# A minibinder against bacterial glutaredoxin

The binder covers a surface of bacterial glutaredoxin where a loop rich in aromatic residues and proline runs between helices. An exposed phenylalanine lies nearby, along with a pair of basic side chains and a patch of acidic ones.

Target sequence: MDVNERIKAVLAEHPIVLFMKGTPEFPMCGFSSRAAQALNESHAQFHAVNVLADPEIRAALPHYANWPTFPQLFIQGELIGGCDIVEDLKASGELARMAADVAGASHA

Starting binder, 79 residues: ESFFERLESDKALAREFFRLLEAYMRYKGRGDERGRELVRERIKAGFASEEEFERFIEELMAEFSNFDEFFDRLDEALQ

Structure prediction before any mutation:
Amino acid sequence: MDVNERIKAVLAEHPIVLFMKGTPEFPMCGFSSRAAQALNESHAQFHAVNVLADPEIRAALPHYANWPTFPQLFIQGELIGGCDIVEDLKASGELARMAADVAGASHA
Amino acid sequence: ESFFERLESDKALAREFFRLLEAYMRYKGRGDERGRELVRERIKAGFASEEEFERFIEELMAEFSNFDEFFDRLDEALQ
Repeated sequence: MDVNERIKAVLAEHPIVLFMKGTPEFPMCGFSSRAAQALNESHAQFHAVNVLADPEIRAALPHYANWPTFPQLFIQGELIGGCDIVEDLKASGELARMAADVAGASHA
Repeated sequence: ESFFERLESDKALAREFFRLLEAYMRYKGRGDERGRELVRERIKAGFASEEEFERFIEELMAEFSNFDEFFDRLDEALQ
């Protein structure tokens, strides 16, 4: 399967996806750690993709999303941003609201 | 001294750079004018001109695998 098709499939299957270096339990860079923590503190249910375990996605995702850094947060297939934007959204309460909206939609 | 060399030697500049990069991508990719204001402010504070920053971003996106390793080094240094 083409790597871009693999990215699309992950985004279609999971409402919230964090592409990160490492895992939420064992993050491998400070930026990824901060983004995963912001999601956890916002009580977001999310799917993590460890790009260190998937070099094709690591290489392709920046062009796919037009975003040069990791981590990258997607909600309902839309790129939201990297670490700094995710933390800004957490601080404003917007991240928790966006996560709750997605969870509410899945119950409807 | 090149901009890359400054980023490796100046942790405060490296942190500002990552915030500026995300603001720029948000502005150019998503039309969010808040990013535009931050880019303009940082240019006034002594970063490269907006044109030079844009060329840097174009180079970054064209040669990402090399810059990804560079960003790993910066992230490690910021710990």

All structures and outcomes described here are computed predictions, and none comes from an experiment. Each mutant is made from the best design so far and compared with it, and substitutions carry forward only where stated.

## Helices 2, 4 and 5 around the target's central loop

The first mutant combines Glu22→Asn, Met25→Ile, Arg30→Ile and Asp72→Gln. In binder helix 2, Glu22 hydrogen-bonds to the backbone of target Cys83, Asp84 and Ile85, Met25 rests on the central loop at target Asn66, Trp67 and Pro68, and Arg30 has no steady partner. Asp72, in helix 5, forms salt bridges with target Lys21 and Arg58. The set is predicted to be very harmful, and the binder can no longer be placed reliably. Losing two well-paired carboxylates is a plausible cause, though no substitution is tested alone.

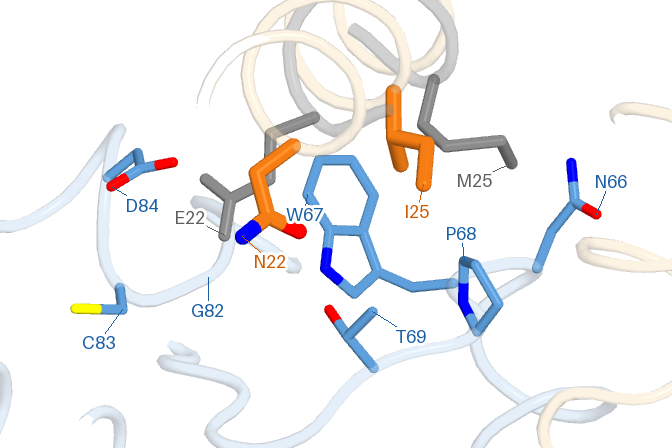
Glu22→Asn and Met25→Ile are overlaid on the earlier pose near target Trp67, Pro68 and Asp84, with old side chains gray, new ones orange and target residues blue. Dashes in these pictures mark polar contacts in a single prediction; only those that persist from model to model count as bonds in the text.

Met61→Lys changes a helix 4 residue that lies against target Asn66 and Pro68 and makes a backbone hydrogen bond to target His63. It is predicted to be severely harmful. No dependable pose emerges, perhaps because a charged side chain sits poorly where methionine packs.

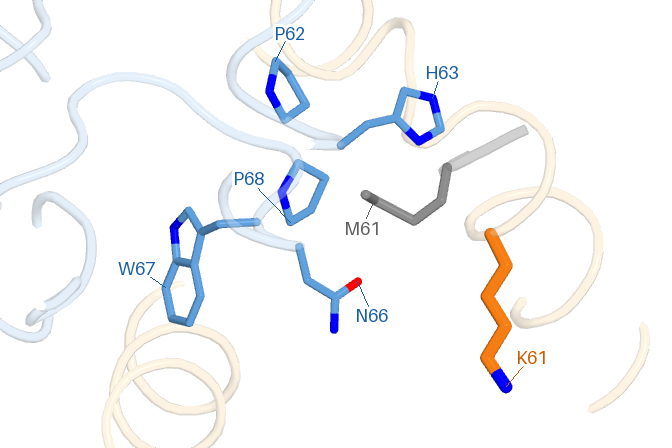
Met61→Lys is overlaid on the earlier pose beside target His63, Asn66 and Pro68.

Met61→Tyr puts an aromatic ring in place of the same methionine, next to target Asn66 and Pro68. This is predicted to be harmful, though less so than lysine. The binder's placement is again uncertain. Tyrosine may preserve some nonpolar packing while fitting less well than a flexible methionine.

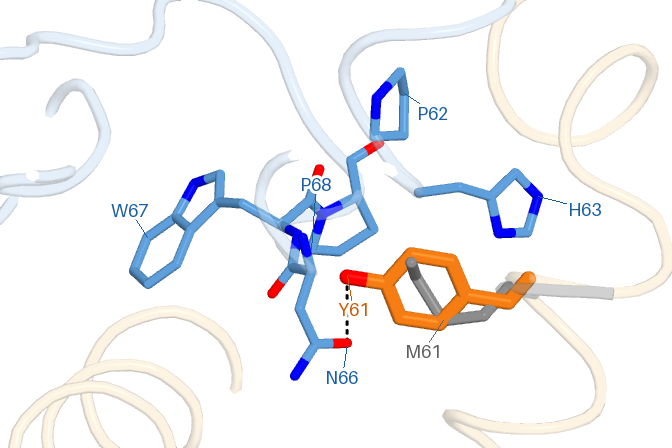
Met61→Tyr is shown with target His63, Asn66 and Pro68.

Asp75→Pro alters a helix 5 residue that touches target Cys29 and Phe31 and hydrogen-bonds to the backbone of target Gly30. The predicted effect is very harmful, with no trustworthy pose. Proline cannot make that side-chain hydrogen bond and probably distorts the helix too.

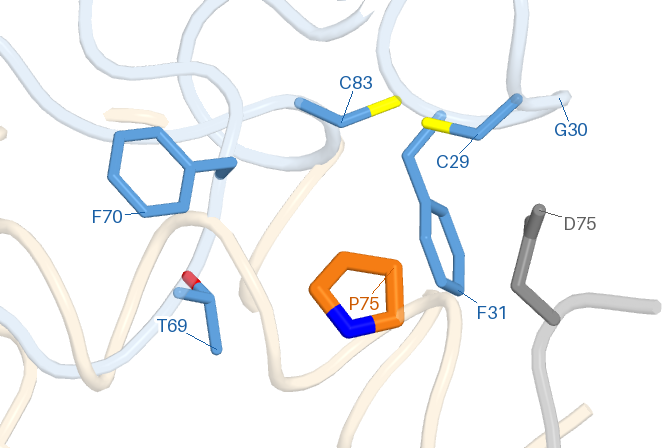
Asp75→Pro is overlaid on the earlier pose by target Cys29, Gly30 and Phe31.

Phe18→Met replaces a helix 2 ring that leans on target Phe31. The substitution is predicted to be helpful and is carried forward. Met18 keeps the contact, while binder Leu78 now also meets Phe31 and binder Asp75 gains a hydrogen bond to its backbone. A flexible side chain may let both helices settle more closely around the target's ring.

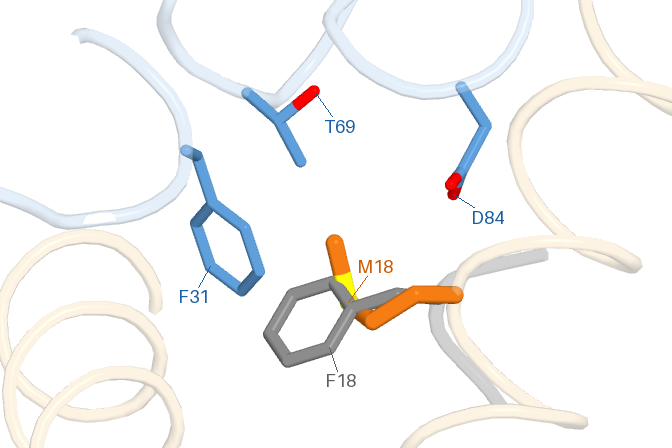
Phe18→Met is shown with target Phe31, Thr69 and Asp84.

The next mutant carries Glu22→Tyr, Arg30→Phe, Phe64→Ile and Phe71→Ile. Binder Glu22 holds the target backbone from Cys83 to Ile85, and Arg30 grazes target Leu79. In helix 5, Phe64 touches target Pro62 and Phe71 touches target Thr69. Together the substitutions are predicted to be very harmful, leaving the binding mode unresolved. Removing the carboxylate and shrinking two aromatic side chains could each contribute.

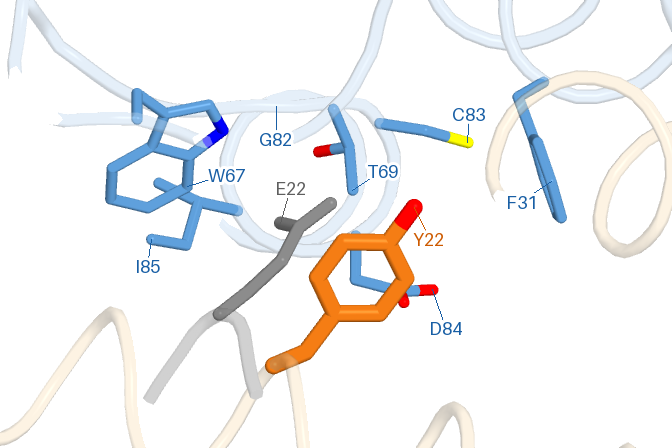
Glu22→Tyr is overlaid on the earlier pose near target Trp67 and Gly82 to Ile85.

Arg26→Tyr comes paired with Ile43→Met. Binder Arg26, in helix 2, lies on target Trp67 and Ile85 and hydrogen-bonds to the backbone of target Ile80, while Ile43 in helix 3 makes no lasting target contact. The pair is predicted to be helpful, and both join Met18 in the best design so far. Tyr26 gives up the hydrogen bond but covers the same two nonpolar residues, which may suit a ring better than a charge. Met43 stays off the target, yet its share of the credit is unknown. Elsewhere, binder Phe64 gains target Asn66 and Trp67, binder Phe71 gains target Pro68, and binder Leu21 and Met61 lose their steady contacts.

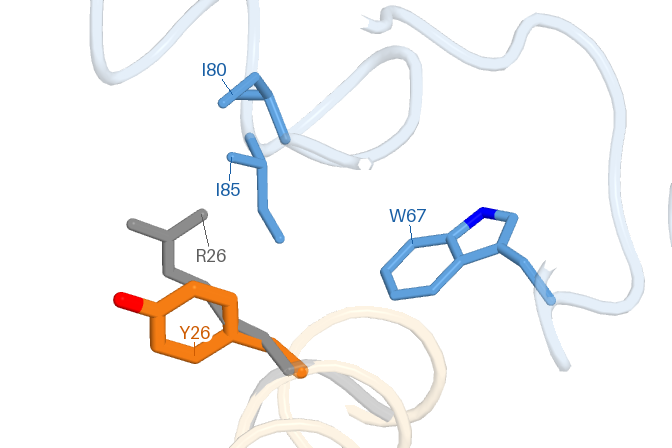
Arg26→Tyr is shown with target Trp67, Ile80 and Ile85.

## The surface around target Pro68 and the binder helices behind it

Leu60→Ala and Met61→Ala trim helix 4, where Leu60 only brushes target Pro68 and Met61 now has no steady partner. The mutant is predicted to be very harmful. Neither alanine engages the target, and binder Phe64 loses target Pro62, Asn66 and Trp67 as binder Phe67 meets Pro68. The larger side chains may help position the start of helix 5.

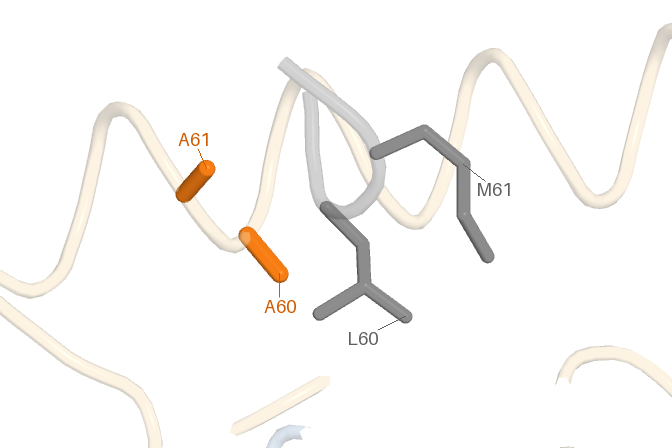
Leu60→Ala and Met61→Ala are shown with the old binder overlaid on the new pose and no target residue close enough to draw.

Glu63→Arg and Phe71→Gln change a binder loop residue that hydrogen-bonds to target His63 and a ring that sits on target Pro68 and Thr69. This pairing is predicted to be strongly harmful. Arg63 finds no partner, while Gln71 touches target Phe31 and Thr69 and hydrogen-bonds to the backbone of target Phe70. Binder Phe64 comes away from target Pro62, Asn66 and Trp67, so the losses may outweigh the new bond.

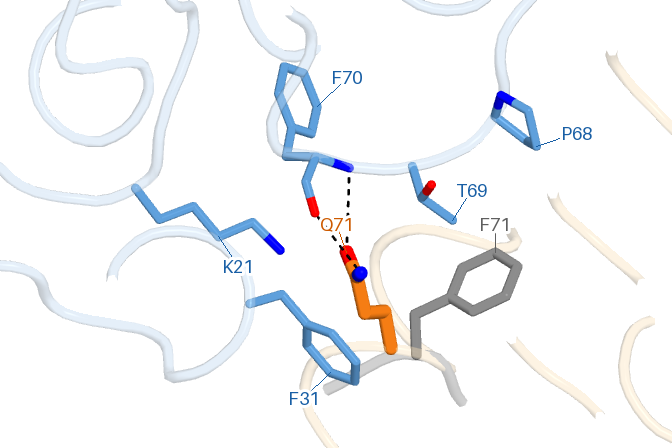
Phe71→Gln is shown with target Phe31, Pro68, Thr69 and Phe70.

Met25→Tyr is combined with Asn66→Ser. Binder Met25 covers target Trp67 and Pro68, whereas the binder's own Asn66, in helix 5, has no regular target contact. The result is predicted to be very harmful. Tyr25 keeps both partners, but binder Phe64 again loses target Pro62, Asn66 and Trp67, suggesting a shift at the start of helix 5.

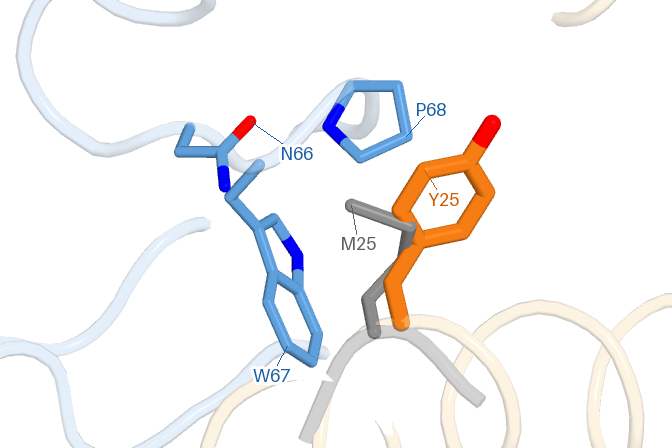
Met25→Tyr is shown with target Asn66, Trp67 and Pro68.

Another mutant joins Met25→Tyr, over target Trp67 and Pro68, to Leu38→Gly at a helix 3 position outside the interface. It is predicted to be harmful. Tyr25 adds a contact with target Asn66, but binder Glu22 no longer packs against target Ile85 and binder Phe64 trades target Trp67 for His63. In these surroundings the bulkier ring may nudge its neighbors out of place.

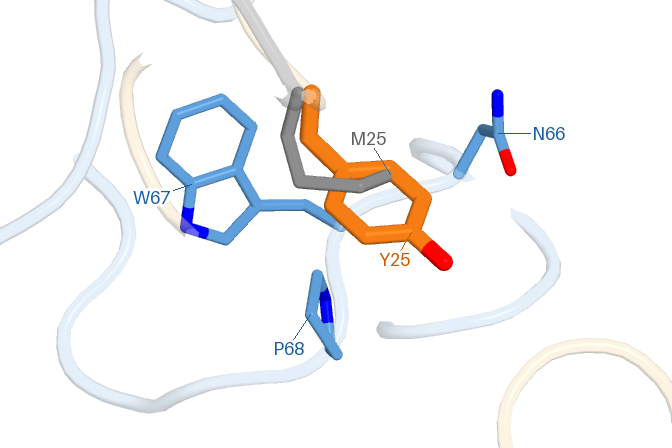
Met25→Tyr appears beside target Asn66, Trp67 and Pro68.

Leu21→Val and Val39→Ala shorten side chains in helices 2 and 3, neither of which steadily touches the target. The prediction is that they are very harmful. Val21 just reaches target Pro68, binder Glu22 loses its packing against target Ile85, and binder Asp75 loses its bond to the backbone of target Phe31. These modest changes do not explain so large an effect.

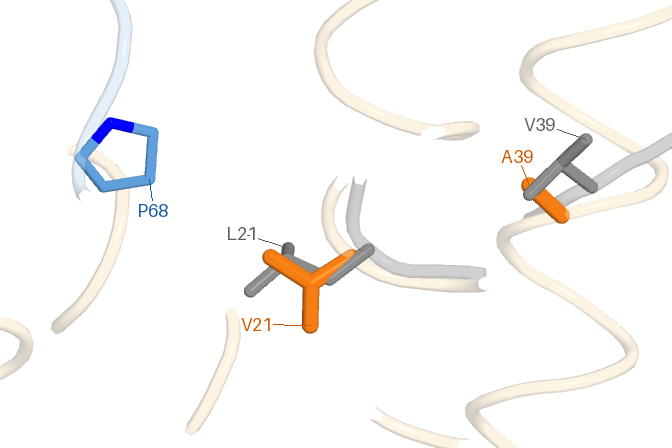
Leu21→Val and Val39→Ala are shown with target Pro68.

Phe71→Gln, on its own, removes the ring that rests on target Pro68 and Thr69. It is predicted to be severely harmful. Gln71 again meets target Phe31 and Thr69 and bonds to the backbone of target Phe70, while binder Asp75 loses its bond to Phe31. In this setting the new hydrogen bond apparently cannot make up for the lost nonpolar cover on Pro68.

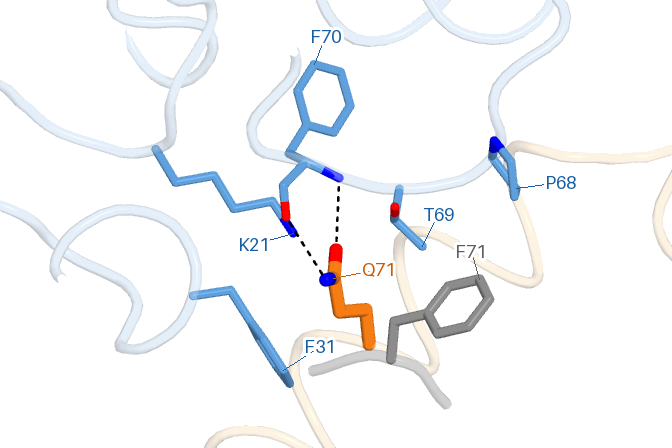
Phe71→Gln appears among target Lys21, Phe31 and Pro68 to Phe70.

Met25→Tyr, also alone, enlarges the side chain over target Trp67 and Pro68. The substitution is predicted to be harmful. Contacts shift just as they do when Leu38→Gly accompanies it, which suggests that the tyrosine is enough to account for that earlier result.

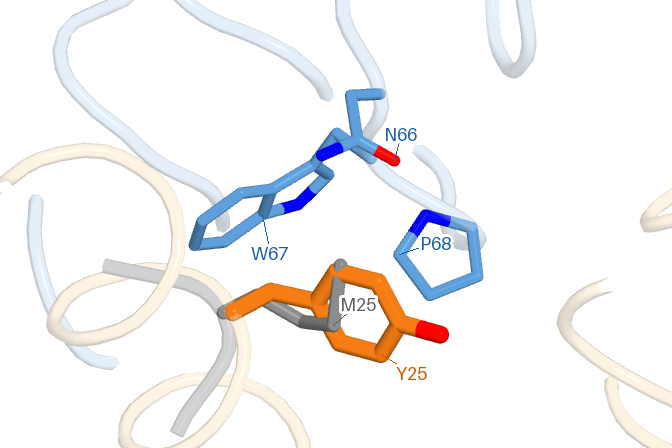
Met25→Tyr is drawn next to target Asn66, Trp67 and Pro68.

Met61→Ala shortens the helix 4 methionine, which has no persistent target contact, and leaves binder Leu60 intact. It is predicted to be harmful, though less so than the double alanine mutant. The contacts are unchanged and offer no explanation. Since lysine and tyrosine also fare poorly here, methionine may fit the binder's own packing particularly well.

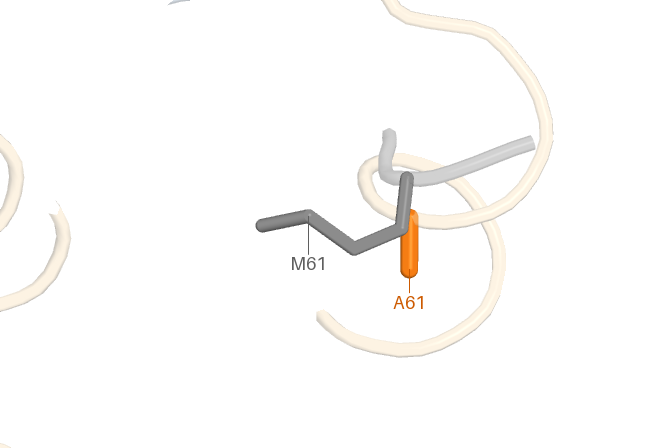
Met61→Ala is shown with no target residue near enough to draw.

Leu21→Val, Met25→Tyr, Glu69→Ala and Phe71→Gln are made together. Binder Leu21 and Glu69, the latter in helix 5, lack steady target partners, while Met25 touches target Trp67 and Pro68 and Phe71 touches target Pro68 and Thr69. The combination is predicted to be helpful, and all four enter the best design so far. Tyr25 lies on Trp67 and Pro68, Gln71 bonds to the backbone of target Phe70, and Val21 lightly touches Pro68 and Thr69. Binder Phe67 now packs against both of those target residues.

Tyr25 and Gln71 are each harmful alone, as is Val21 alongside Ala39, so their effects depend on their surroundings. Smaller side chains at binder positions 21 and 71 may make room for Tyr25 and let Phe67 take over the role of Phe71. Glu69→Ala is never tested separately and could also matter.

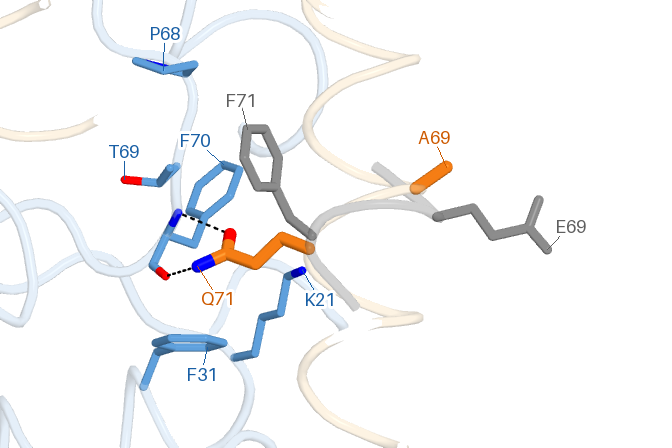
Phe71→Gln and Glu69→Ala are shown with target Lys21, Phe31 and Pro68 to Phe70.

## The charged contacts and the binder's outer positions

Glu22→His and Asp68→Gln replace two binder acids. Glu22 bonds to the target backbone from Cys83 to Ile85, and Asp68 in helix 5 pairs with target Lys21 and Arg58. The mutant is predicted to be very harmful. His22 instead hydrogen-bonds to target Thr69 and Asp84, and Gln68 to the backbone of target Pro68, while binder Met18, Arg19 and Tyr26 lose contacts. Neutral hydrogen bonds seem to be poor substitutes for carboxylates facing backbone amides and basic side chains, although the two effects cannot be separated.

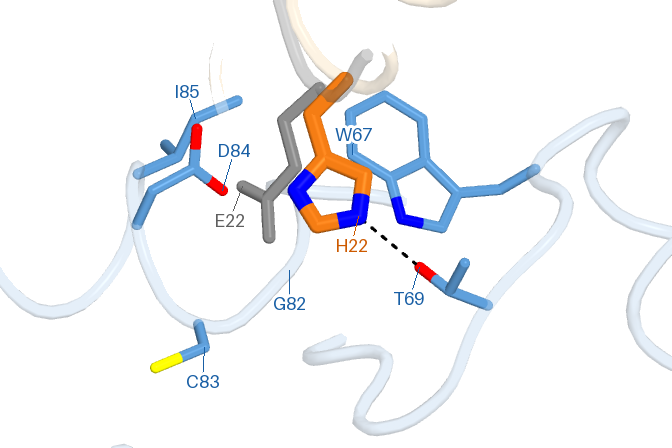
Glu22→His is shown with target Trp67, Thr69 and Gly82 to Ile85.

Ala14→Pro, Val21→Leu and Arg30→Leu in helix 2 accompany Gly46→Glu in helix 3. Of the old residues only Val21 reaches the target, skimming its Pro68 and Thr69. This set is predicted to be severely harmful, and no reliable complex results. Proline may disrupt helix 2, and leucine at binder position 21 may crowd the rearranged interface.

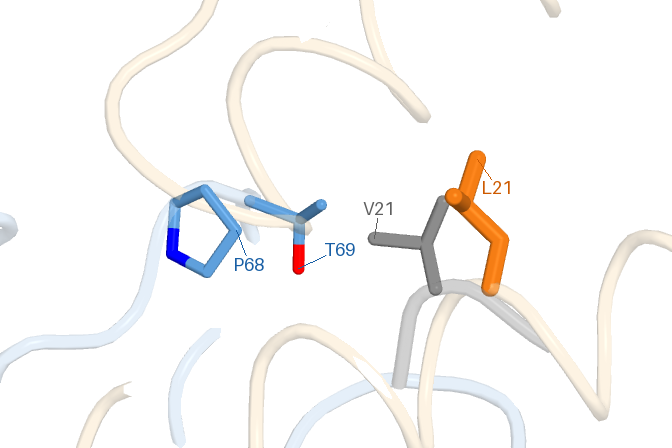
Val21→Leu is overlaid on the earlier pose beside target Pro68 and Thr69.

Asp32→Ser and Val39→Ala alter a binder loop and helix 3, at positions with no sustained target contact. The pair is predicted to be harmful. Neither new residue engages the target, so the contacts give no reason. Both mutants containing Ala39 lose ground, which may point to a role for valine in the binder's fold.

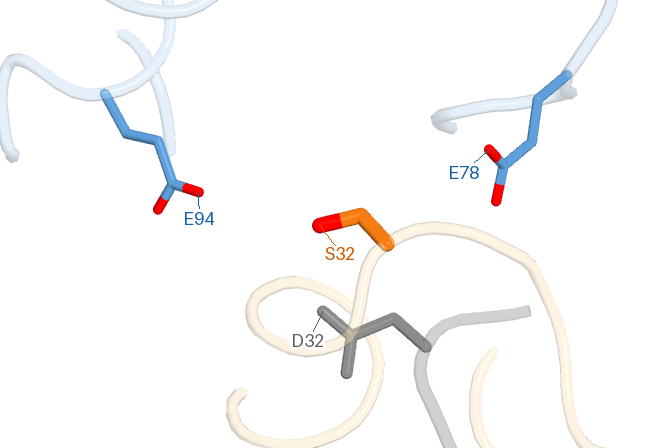
Asp32→Ser is shown with target Glu78 and Glu94, with the old binder overlaid on the new pose.

## The whole interface

The best design overall carries Phe18→Met, Leu21→Val, Met25→Tyr, Arg26→Tyr, Ile43→Met, Glu69→Ala and Phe71→Gln. It is predicted to be far better than the starting binder, and its interface is modelled with confidence.

Final sequence: ESFFERLESDKALAREFMRLVEAYYYYKGRGDERGRELVRERMKAGFASEEEFERFIEELMAEFSNFDAFQDRLDEALQ

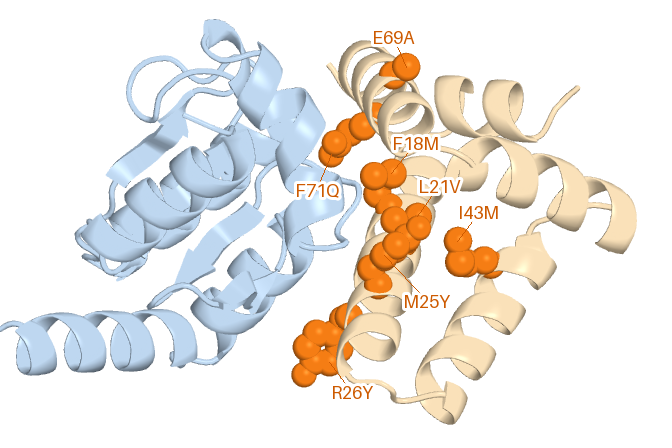
The final complex is shown with the target pale blue, the binder pale orange and side chains that differ from the start as orange spheres.

The predictions favor nonpolar cover for the target's central loop. Binder Tyr25 and Tyr26 share target Trp67, while binder Phe64 and Phe67 cover much of the stretch from target Pro62 to Thr69. Around target Phe31 they favor aliphatic side chains, supplied by binder Met18 and Leu78.

Around that center they favor matched polar groups. Binder Glu22 and Asp75 offer carboxylates to the target backbone, binder Asp68 and Asp72 face target Lys21 and Arg58, and binder Arg19 pairs with target Asp84 and Asp88. Binder Gln71 adds a bond to the backbone of target Phe70, but it and Tyr25 are favored only in the combination that includes Val21 and Ala69.

The predictions disfavor mutants that remove the interface acids, put proline in a helix or pull binder Phe64 off the target. They also argue for keeping supporting residues such as binder Met61, and possibly Leu60 and Val39, even where these have little or no contact with the target.